The target is ribonuclease VapC: MIATVLDTGPLAAAFNAADRRHPECASLLTSLTGRRLLPSPVMTEVCWLLERWPQVEAAFLAEVARGTFELVHLTPTDLTRMGELVLQYADFPLGGVDASVIAVAERFGVDRVATLDRRHFSVVKPAHIPALTLLP

The starting design is an antibody Fv: VH: EVKLEESGAELVRPGASVTLSCAASGYTSTDSVSHWVKQPPVGGLEWIGTLATRYGIIAYNQNFKGRATLTADKSSSTAYMELRSLTSEDSAVYYCTRNDALFLDPMDFMVLRYWGQGTSVTVSS VL: DIQMTQSPSSLSASLGGKVTITCQSSQDIYKQVGWYQHKPGKGPRLLIHYASTLEPDIPSRFSGSGSGRDYSFSISNLEPEDTATYYCLQYRLFPYTFGAGTKLELK

Modelled complex:
């Protein structure tokens, strides 16, 4: 299956023309083929980062509503797995939002993650494959 | 090159309505944002409203008190503004201004980027 | 509503010189300001958006800066075609609001 799990960083940068990483992240998101999986905690975090620009936040939510990004709700199994990840990587710390990205990748069998946080995601060992492929 | 073709000058009586049009060409997207701006004979520029249907954004200046209605026709890339219950204070030049709204340029999409030459509306007593 | 206080209302300047126009917003607009040139008989022309981002095909002698509530727009190496009225516009929150304008004349 061709799919990518989306973390907060690339989305926040793509929806903020003043962000240093904006050209790179906008280009990345345009280039993605297949499913663009958006864990619900990531959507909430993007909204929080965009709250200074209500029209931008509304545009992001409209793209989610039209399916440009596929909203993925978390299951009880995902939440249990996220708890395990948070404890396993407590010294980072790995936050619940990052844990949701990993749990969704595991459940969907996806190896690709769009993130700007290479420090944490390069160290995490997902359950389904030896390592995640980080984009950009 | 983006080009805007606006409807021609209007001479109307008080109490009437007018519909102004603004056709765009040279866009790469059909989901553009449209705005309308008033320039009275004396004074500066006044924003009337904004329509960005892709994002569910429809907003109007309270000074027009529900007398303005913005619409768009995607197939012809044309934006419209209807002004109702005209008075002599509505005599002005009206500008269409638009932007090419791409989902990955949302911060930029609300900018009043491309402007028409303006449509003169005269409300005669 | 966000008020945009633009100054000065008019300027007279010499060819080759430099002018600066300011706009102060009544609240933080997070750099969501555009600067426009308006000549009689023509539609306004966007020069700068997001406080400092120069539009394509606009000469680099036009510049903008600012943050928070305080924004500036400058024209250096003034040319005869720069005679116009200049406006700031905030597009942070509806209703969008313009400054009152600055008429620039060259001696």
């Amino acid at each position: 299956m061709i799919a990518t799990v989306l973390d907060t960083g690339p989305l926040a940068a793509a929806f903020n023309a003043a962000d240093r990483r904006h050209p790179e992240c906008a280009s990345l998101l345009t280039s993605l083929t297949g499913r663009r999986l958006l864990p619900s905690p990531v959507m909430t975090e993007v909204c929080w980062l965009l709250e200074r620009w209500p029209q931008v936040e509304a545009a992001f939510l409209a793209e989610v509503a039209r399916g440009t990004f596929e909203l993925v709700h978390l299951t009880p199994t995902d939440l249990t797995r996220m708890g395990e990840l948070v404890l396993q990587y407590a010294d980072f710390p790995l936050g619940g939002v990052d844990a949701s990205v990993i749990a969704v990748a595991e459940r969907f069998g996806v190896d690709r993650v769009a993130t700007l946080d290479r420090r944490h995601f390069s160290v995490v060992k997902p359950a389904h494959i030896p390592a995640l492929t980080l984009l950009p | 090159e983006v080009k805007l073709e606006e409807s021609g000058a209007e001479l109307v009586r008080p109490g009437a309505s007018v519909t102004l049009s603004c056709a765009a060409s040279g866009y790469t997207s059909t989901d553009s944002v449209s705005h309308w701006v008033k320039q009275p004979p004396v004074g500066g520029l006044e924003w009337i409203g904004t329509l960005a249907t892709r994002y569910g954004i429809i907003a109007y200046n309270q000074n027009f008190k529900g007398r303005a209605t913005l619409t768009a026709d995607k197939s012809s890339s044309t934006a419209y503004m209807e002004l109702r219950s005209l008075t002599s204070e509505d005599s002005a030049v009206y500008y269409c201004t638009r932007n090419d709204a791409l989902f990955l340029d949302p911060m930029d999409f609300m900018v009043l980027r491309y402007w028409g030459q303006g449509t003169s509306v005269t409300v005669s007593s | 509503d966000i008020q945009m206080t633009q100054s000065p209302s008019s300027l007279s300047a010499s060819l080759g010189g430099k002018v600066t126009i300011t706009c102060q917003s009544s609240q933080d607009i997070y750099k969501q300001v555009g600067w426009y040139q308006h000549k009689p008989g023509k539609g306004p022309r966007l020069l700068i958006h997001y406080a400092s981002t120069l539009e394509p095909d606009i000469p680099s002698r036009f510049s903008g800066s600012g943050s928070g509530r305080d924004y500036s727009f400058s024209i250096s190496n003034l040319e005869p075609e720069d005679t116009a009225t200049y406006y700031c516009l905030q597009y942070r929150l509806f209703p969008y609001t313009f400054g009152a304008g600055t008429k620039l004349e060259l001696k």

The site is a largely helical surface of VapC. Target residues Arg52 to Phe69 form much of it, beside a mostly nonpolar patch around Ala14, Phe15 and Ala26. Heavy-chain CDR-H3 reaches this patch, CDR-H2 lies near target Glu63, and the light-chain loops gather mainly around target Arg52 to Gln55. Numbering is sequential along each chain, not by an antibody scheme.

All structures and outcomes are computed predictions, so experiments could show something different. Each round starts from the best design so far and is compared with it.

Round 1 makes heavy-chain Asp100→Glu and Pro106→Val, both in CDR-H3, for a predicted gain. The valine keeps proline's contacts with target Phe15 and Val56 and adds Ala59. Nearby, heavy-chain Leu104 leaves target Thr30 and picks up Ala14 and Phe15, so removing the rigid proline may let the loop settle onto the nonpolar patch. Neither acid at position 100 makes a steady contact, though an indirect contribution is possible. Both swaps are kept.

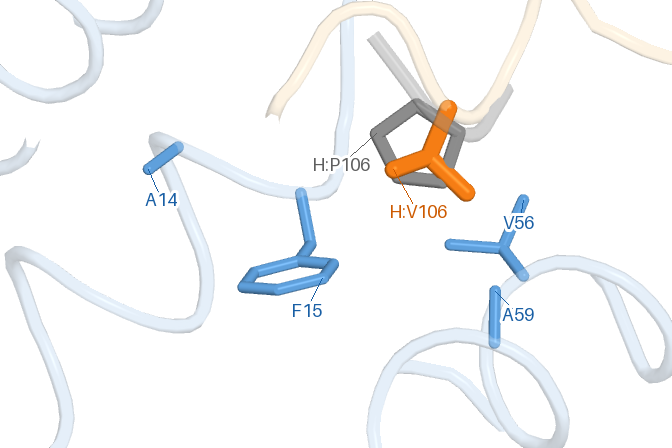
Heavy-chain Pro106→Val near target Phe15, Val56 and Ala59, with the old side chain gray, the new one orange and target residues blue. Only one of the repeated predictions is pictured each time, with dashes for its possible hydrogen bonds; only those that persist from model to model count as bonds in the text.

Round 2 pairs heavy-chain Leu104→Tyr with light-chain Tyr30→Arg and gives a large predicted loss. The leucine had rested on target Ala14, Phe15, Ala26 and Leu29, and the CDR-L1 tyrosine on target Arg52. The variant cannot be placed reliably, so crowding by the larger ring and repulsion between arginines are only possible explanations. Both swaps are dropped.

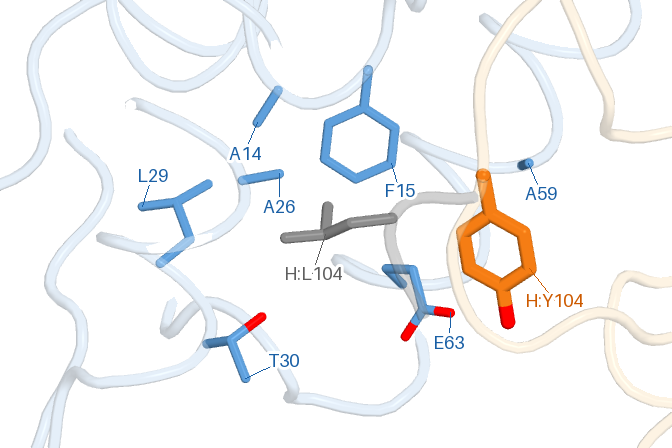
Heavy-chain Leu104→Tyr, overlaid on the earlier design's pose, among target Ala14, Phe15, Ala26 and Leu29.

In round 3, heavy-chain Tyr55→Trp and light-chain Arg92→Lys bring a predicted gain. In CDR-H2, tryptophan still covers target Ala59 and Ala62 but also touches and hydrogen-bonds to Glu63; a broad ring with an NH donor plausibly suits alanines next to an acid. In CDR-L3, lysine retains only the backbone hydrogen bond to target Gln55, while light-chain Gln32 takes over bonding to the backbone of target Arg52. Both swaps carry forward.

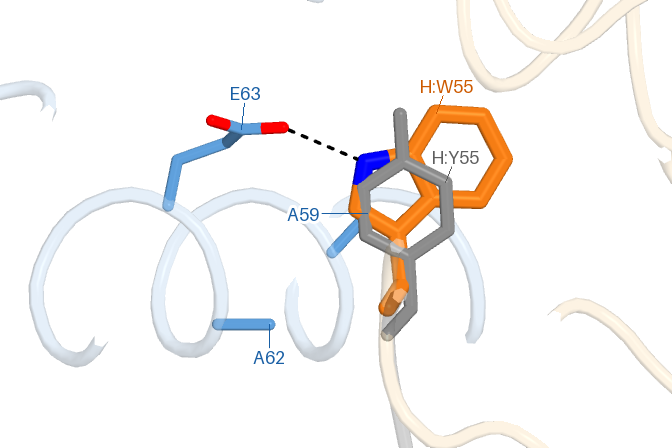
Heavy-chain Tyr55→Trp beside target Ala59, Ala62 and Glu63.

Round 4 tries light-chain Gln32→Tyr and Tyr91→His, and the result is a predicted gain. Position 32 gives up its bond to target Arg52 and only grazes Asn16 to Ala18 and Trp53, while position 91 keeps its backbone bond to target Gln55. These contacts do not explain the gain. It may arise elsewhere, as light-chain Tyr30 now hydrogen-bonds to target Arg52 and heavy-chain Ile57 meets target Ala58, although some CDR-H3 contacts disappear. Both swaps join the best design so far.

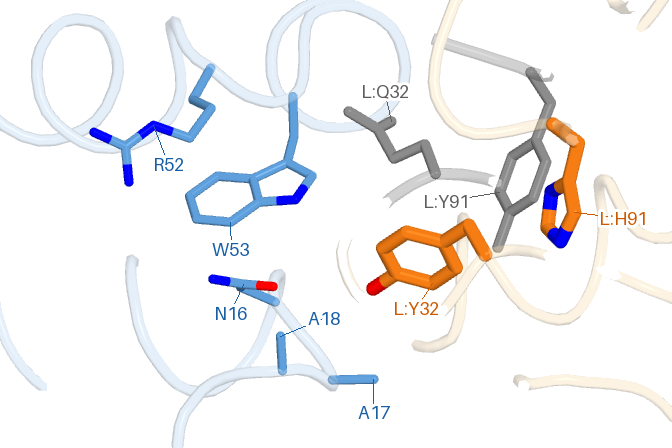
Light-chain Gln32→Tyr and Tyr91→His with target Asn16, Ala17, Ala18, Arg52 and Trp53.

Light-chain Tyr30→Asn and Tyr32→Gln produce a predicted loss in round 5. Asparagine still bonds to target Arg52 but lacks the ring's contact with Trp53, which the restored glutamine touches instead. Less aromatic surface at position 30 may be the cost, though the reversion at 32 could also matter. Neither is kept.

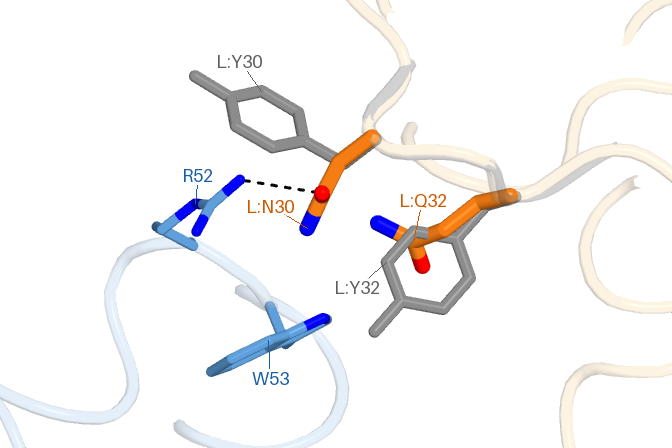
Light-chain Tyr30→Asn and Tyr32→Gln by target Arg52 and Trp53, with the old binder overlaid on the new pose.

Round 6 combines heavy-chain Trp55→Tyr with light-chain Tyr30→Asn, for a large predicted loss. Position 55 holds on to target Ala59 but loses Ala62 and Glu63, and this time the asparagine merely brushes target Trp53. Shrinking both aromatics probably loosens two separate parts of the interface, and the pair is discarded.

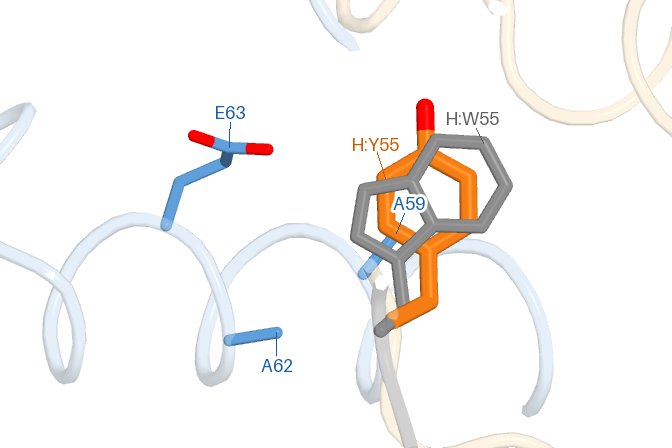
Heavy-chain Trp55→Tyr beside target Ala59, Ala62 and Glu63.

In round 7, heavy-chain Trp55→Ile and Asp105→Gln cause a large predicted loss. Isoleucine reaches only target Ala59 and has no side-chain donor for Glu63. Glutamine loses the aspartate's hydrogen bond to target His22, which may prefer a charged acceptor. Both are set aside.

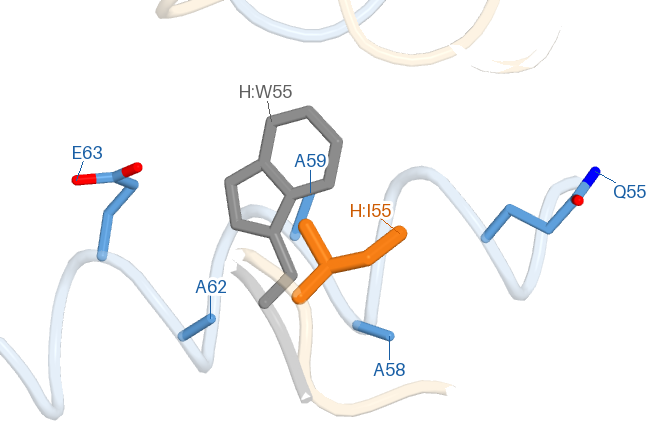
Heavy-chain Trp55→Ile near target Ala59, Ala62 and Glu63.

Round 8 makes heavy-chain Phe103→His and light-chain Tyr96→Glu, and a large predicted loss follows. The phenylalanine had lain against target Glu63, Thr68 and Phe69, while the CDR-L3 tyrosine both touched and hydrogen-bonded to target Gln55. Neither replacement holds a steady contact, suggesting that smaller, more polar groups cannot stand in for these rings. Neither carries forward.

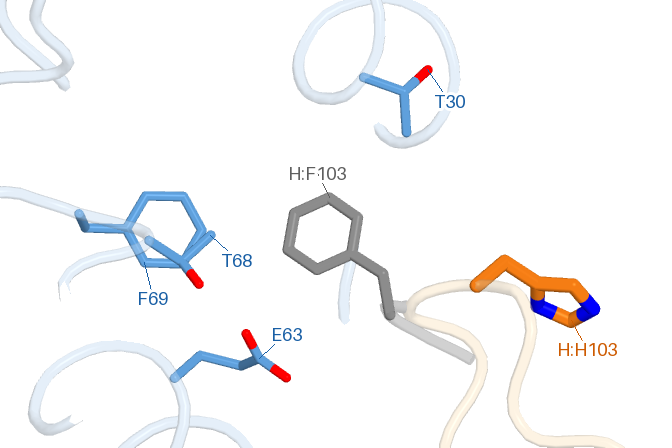
Heavy-chain Phe103→His among target Thr30, Glu63, Thr68 and Phe69.

With light-chain Tyr30→Lys and Tyr96→Phe, round 9 shows a large predicted loss. Lysine replaces the ring's contacts with a positive charge close to target Arg52, where repulsion is likely. Phenylalanine lacks the hydroxyl, loses the hydrogen bond to target Gln55 and hardly reaches that residue. Both tyrosines stay.

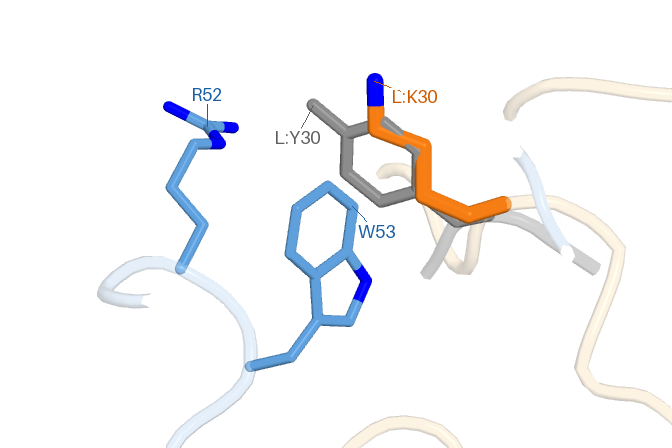
Light-chain Tyr30→Lys next to target Arg52 and Trp53.

Round 10 introduces light-chain His91→Asn and Phe94→Thr, at a large predicted loss. Target Gln55 loses its contact with the phenylalanine and its backbone hydrogen bonds from light-chain positions 91 and 92. The rings may help hold CDR-L3 in shape around this glutamine. The swaps are dropped.

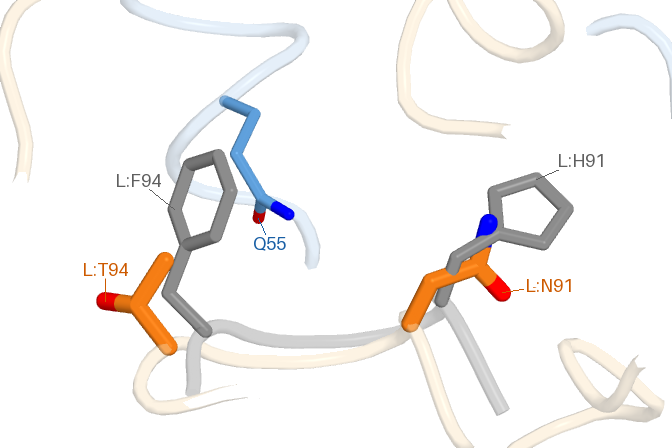
Light-chain His91→Asn and Phe94→Thr around target Gln55.

Heavy-chain Leu104→Met and light-chain Phe94→Leu give round 11 a large predicted loss. Methionine trades target Ala14 for Leu29, the new leucine still touches target Gln55, and heavy-chain Ile57 leaves target Ala58. Such modest shifts do not account for the size of the loss. Neither swap is retained.

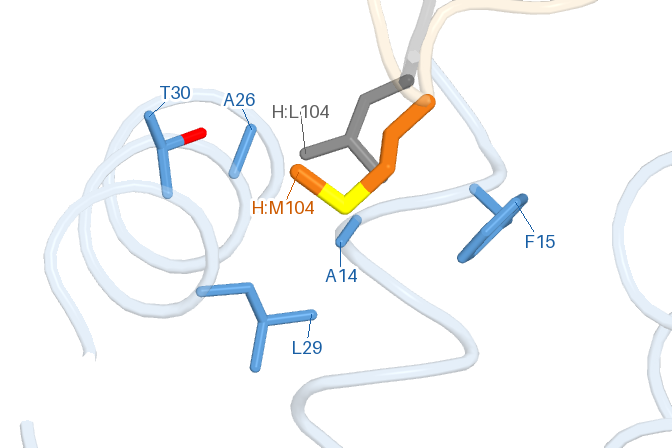
Heavy-chain Leu104→Met among target Ala14, Phe15, Ala26 and Leu29.

Round 12 couples heavy-chain Leu104→Met with Asp105→Asn and yields a predicted loss. Here methionine trades target Phe15 for Leu29. Asparagine, although close to aspartate in size, loses the bond to target His22 as glutamine did, which hints that the charge matters. The best design so far is unchanged.

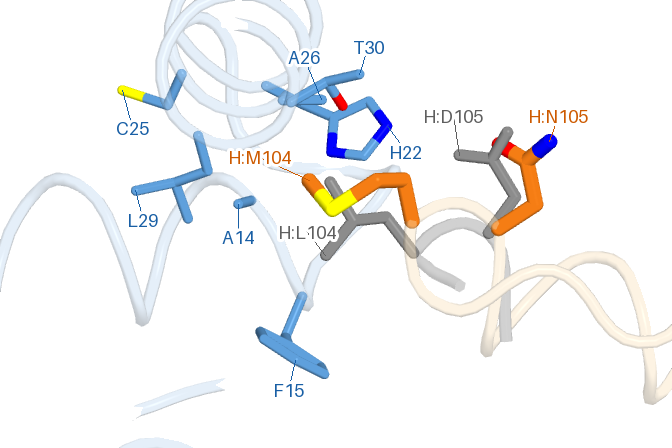
Heavy-chain Leu104→Met and Asp105→Asn near target Phe15, His22, Ala26 and Leu29.

In round 13, heavy-chain Arg54→Ser and light-chain Tyr50→Glu lead to a large predicted loss. Serine removes a like charge near target Arg66 and forms a backbone hydrogen bond to it, but the salt bridge to Glu63 goes, as does the packing of heavy-chain Trp55 against that acid. In CDR-L2, glutamate loses tyrosine's faint contact with target Ala17 and Ala18. The salt bridge may be worth more than the repulsion costs, though neither swap is tested alone. Both are discarded.

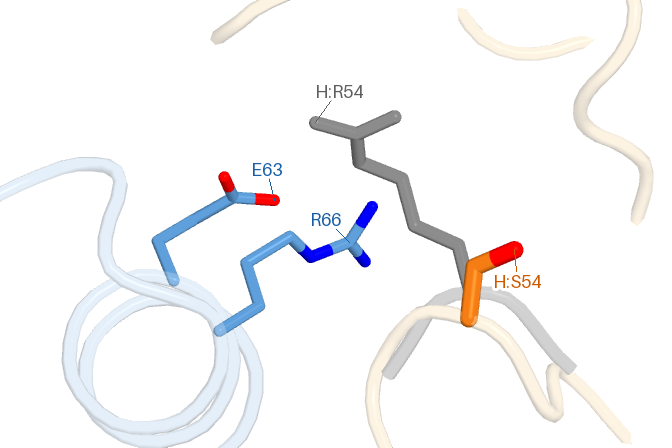
Heavy-chain Arg54→Ser beside target Glu63 and Arg66.

Round 14 tests heavy-chain Leu104→Val with light-chain Tyr50→Gln, for a predicted loss. Valine touches target Ala14, Phe15 and Ala26 just as leucine does, and glutamine gives up only a marginal contact, so the contacts say little. The shorter valine may fill the patch less well. Neither is kept.

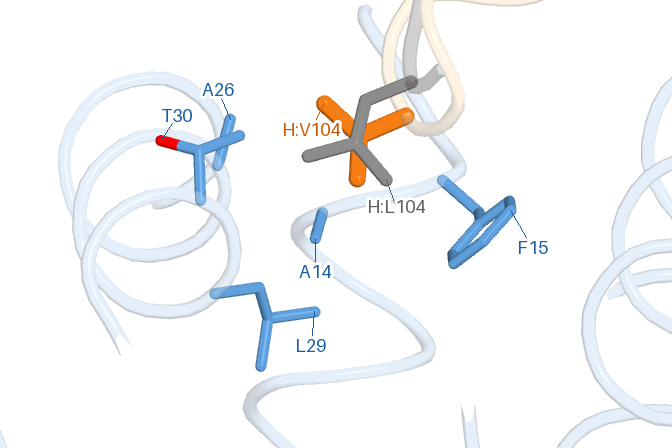
Heavy-chain Leu104→Val near target Ala14, Phe15 and Ala26.

Light-chain Tyr30→Arg and Tyr50→Ala, in round 15, come out as a large predicted loss. Arginine still lies against target Arg52 and Trp53, but a probably repulsive charge pairing replaces the hydrogen bond. Alanine makes no steady contact. Every replacement of light-chain Tyr50 has accompanied a loss, so it may matter more than its faint contact suggests. The pair is dropped.

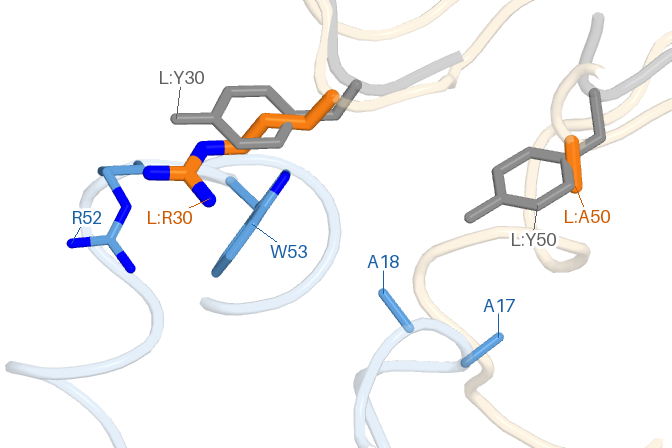
Light-chain Tyr30→Arg and Tyr50→Ala with target Ala17, Ala18, Arg52 and Trp53.

Round 16 makes heavy-chain Phe103→Leu and light-chain Leu93→Ile, with a predicted loss. Position 93 still touches target Pro54, whereas position 103 keeps target Glu63 but loses Thr68 and Phe69. As with histidine earlier, the smaller side chain seems to lack the phenyl ring's reach. Both swaps are set aside.

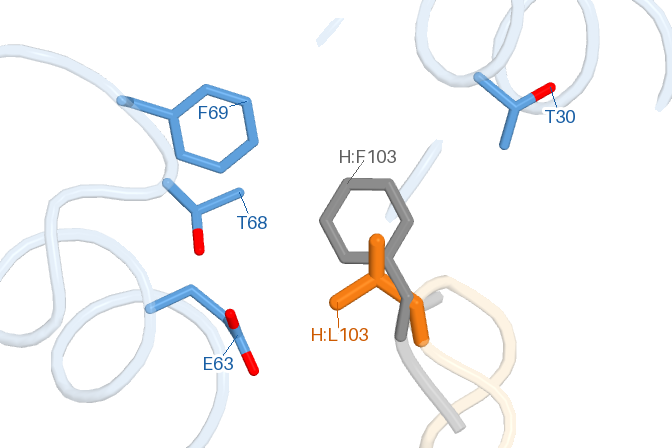
Heavy-chain Phe103→Leu among target Thr30, Glu63, Thr68 and Phe69.

In round 17, light-chain Tyr30→Arg and Tyr96→Phe result in a large predicted loss. Arginine touches target Trp53 but again puts positive charge by Arg52, and phenylalanine only skims target Gln55. Both tyrosine hydrogen bonds vanish, as in round 9, which probably contributes. Neither swap is kept.

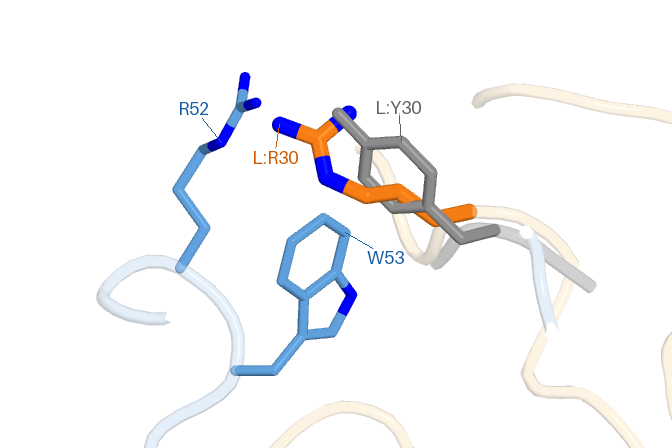
Light-chain Tyr30→Arg next to target Arg52 and Trp53.

The best design overall is the one from round 4: VH: EVKLEESGAELVRPGASVTLSCAASGYTSTDSVSHWVKQPPVGGLEWIGTLATRWGIIAYNQNFKGRATLTADKSSSTAYMELRSLTSEDSAVYYCTRNEALFLDVMDFMVLRYWGQGTSVTVSS VL: DIQMTQSPSSLSASLGGKVTITCQSSQDIYKYVGWYQHKPGKGPRLLIHYASTLEPDIPSRFSGSGSGRDYSFSISNLEPEDTATYYCLQHKLFPYTFGAGTKLELK

It carries heavy-chain Tyr55→Trp, Asp100→Glu and Pro106→Val, with light-chain Gln32→Tyr, Tyr91→His and Arg92→Lys. Together they give a large predicted gain over the start, with moderate confidence in the modelled interface.

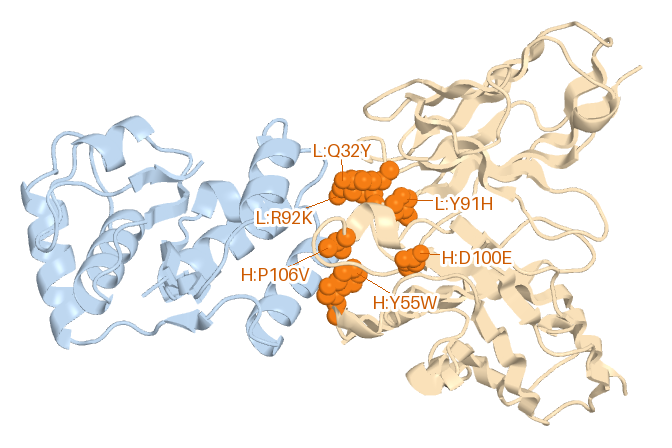
The whole final complex, with the target pale blue, the binder pale orange and side chains that differ from the start as orange spheres.

Because the swaps come in pairs, preferences at single positions are inferences. On the heavy chain, the predictions favor Arg54 and Trp55 to engage target Glu63 and the adjacent alanines, Phe103 to reach target Thr68 and Phe69, and Asp105 to bond with target His22. Aliphatic heavy-chain Leu104 and Val106 suit the nonpolar surface around target Phe15 and Val56. On the light chain, they favor Tyr30 against target Arg52 and Trp53, and a CDR-L3 that surrounds target Gln55 with backbone bonds from positions 91 and 92, a ring at 94 and a hydroxyl-bearing ring at 96.

The predictions argue against positive charge facing target Arg52, against shrinking the aromatics at heavy-chain 55 and 103 or light-chain 30 and 94, and against reshaping heavy-chain Leu104. They also disfavor removing the polar partners of target His22, Gln55 and Glu63.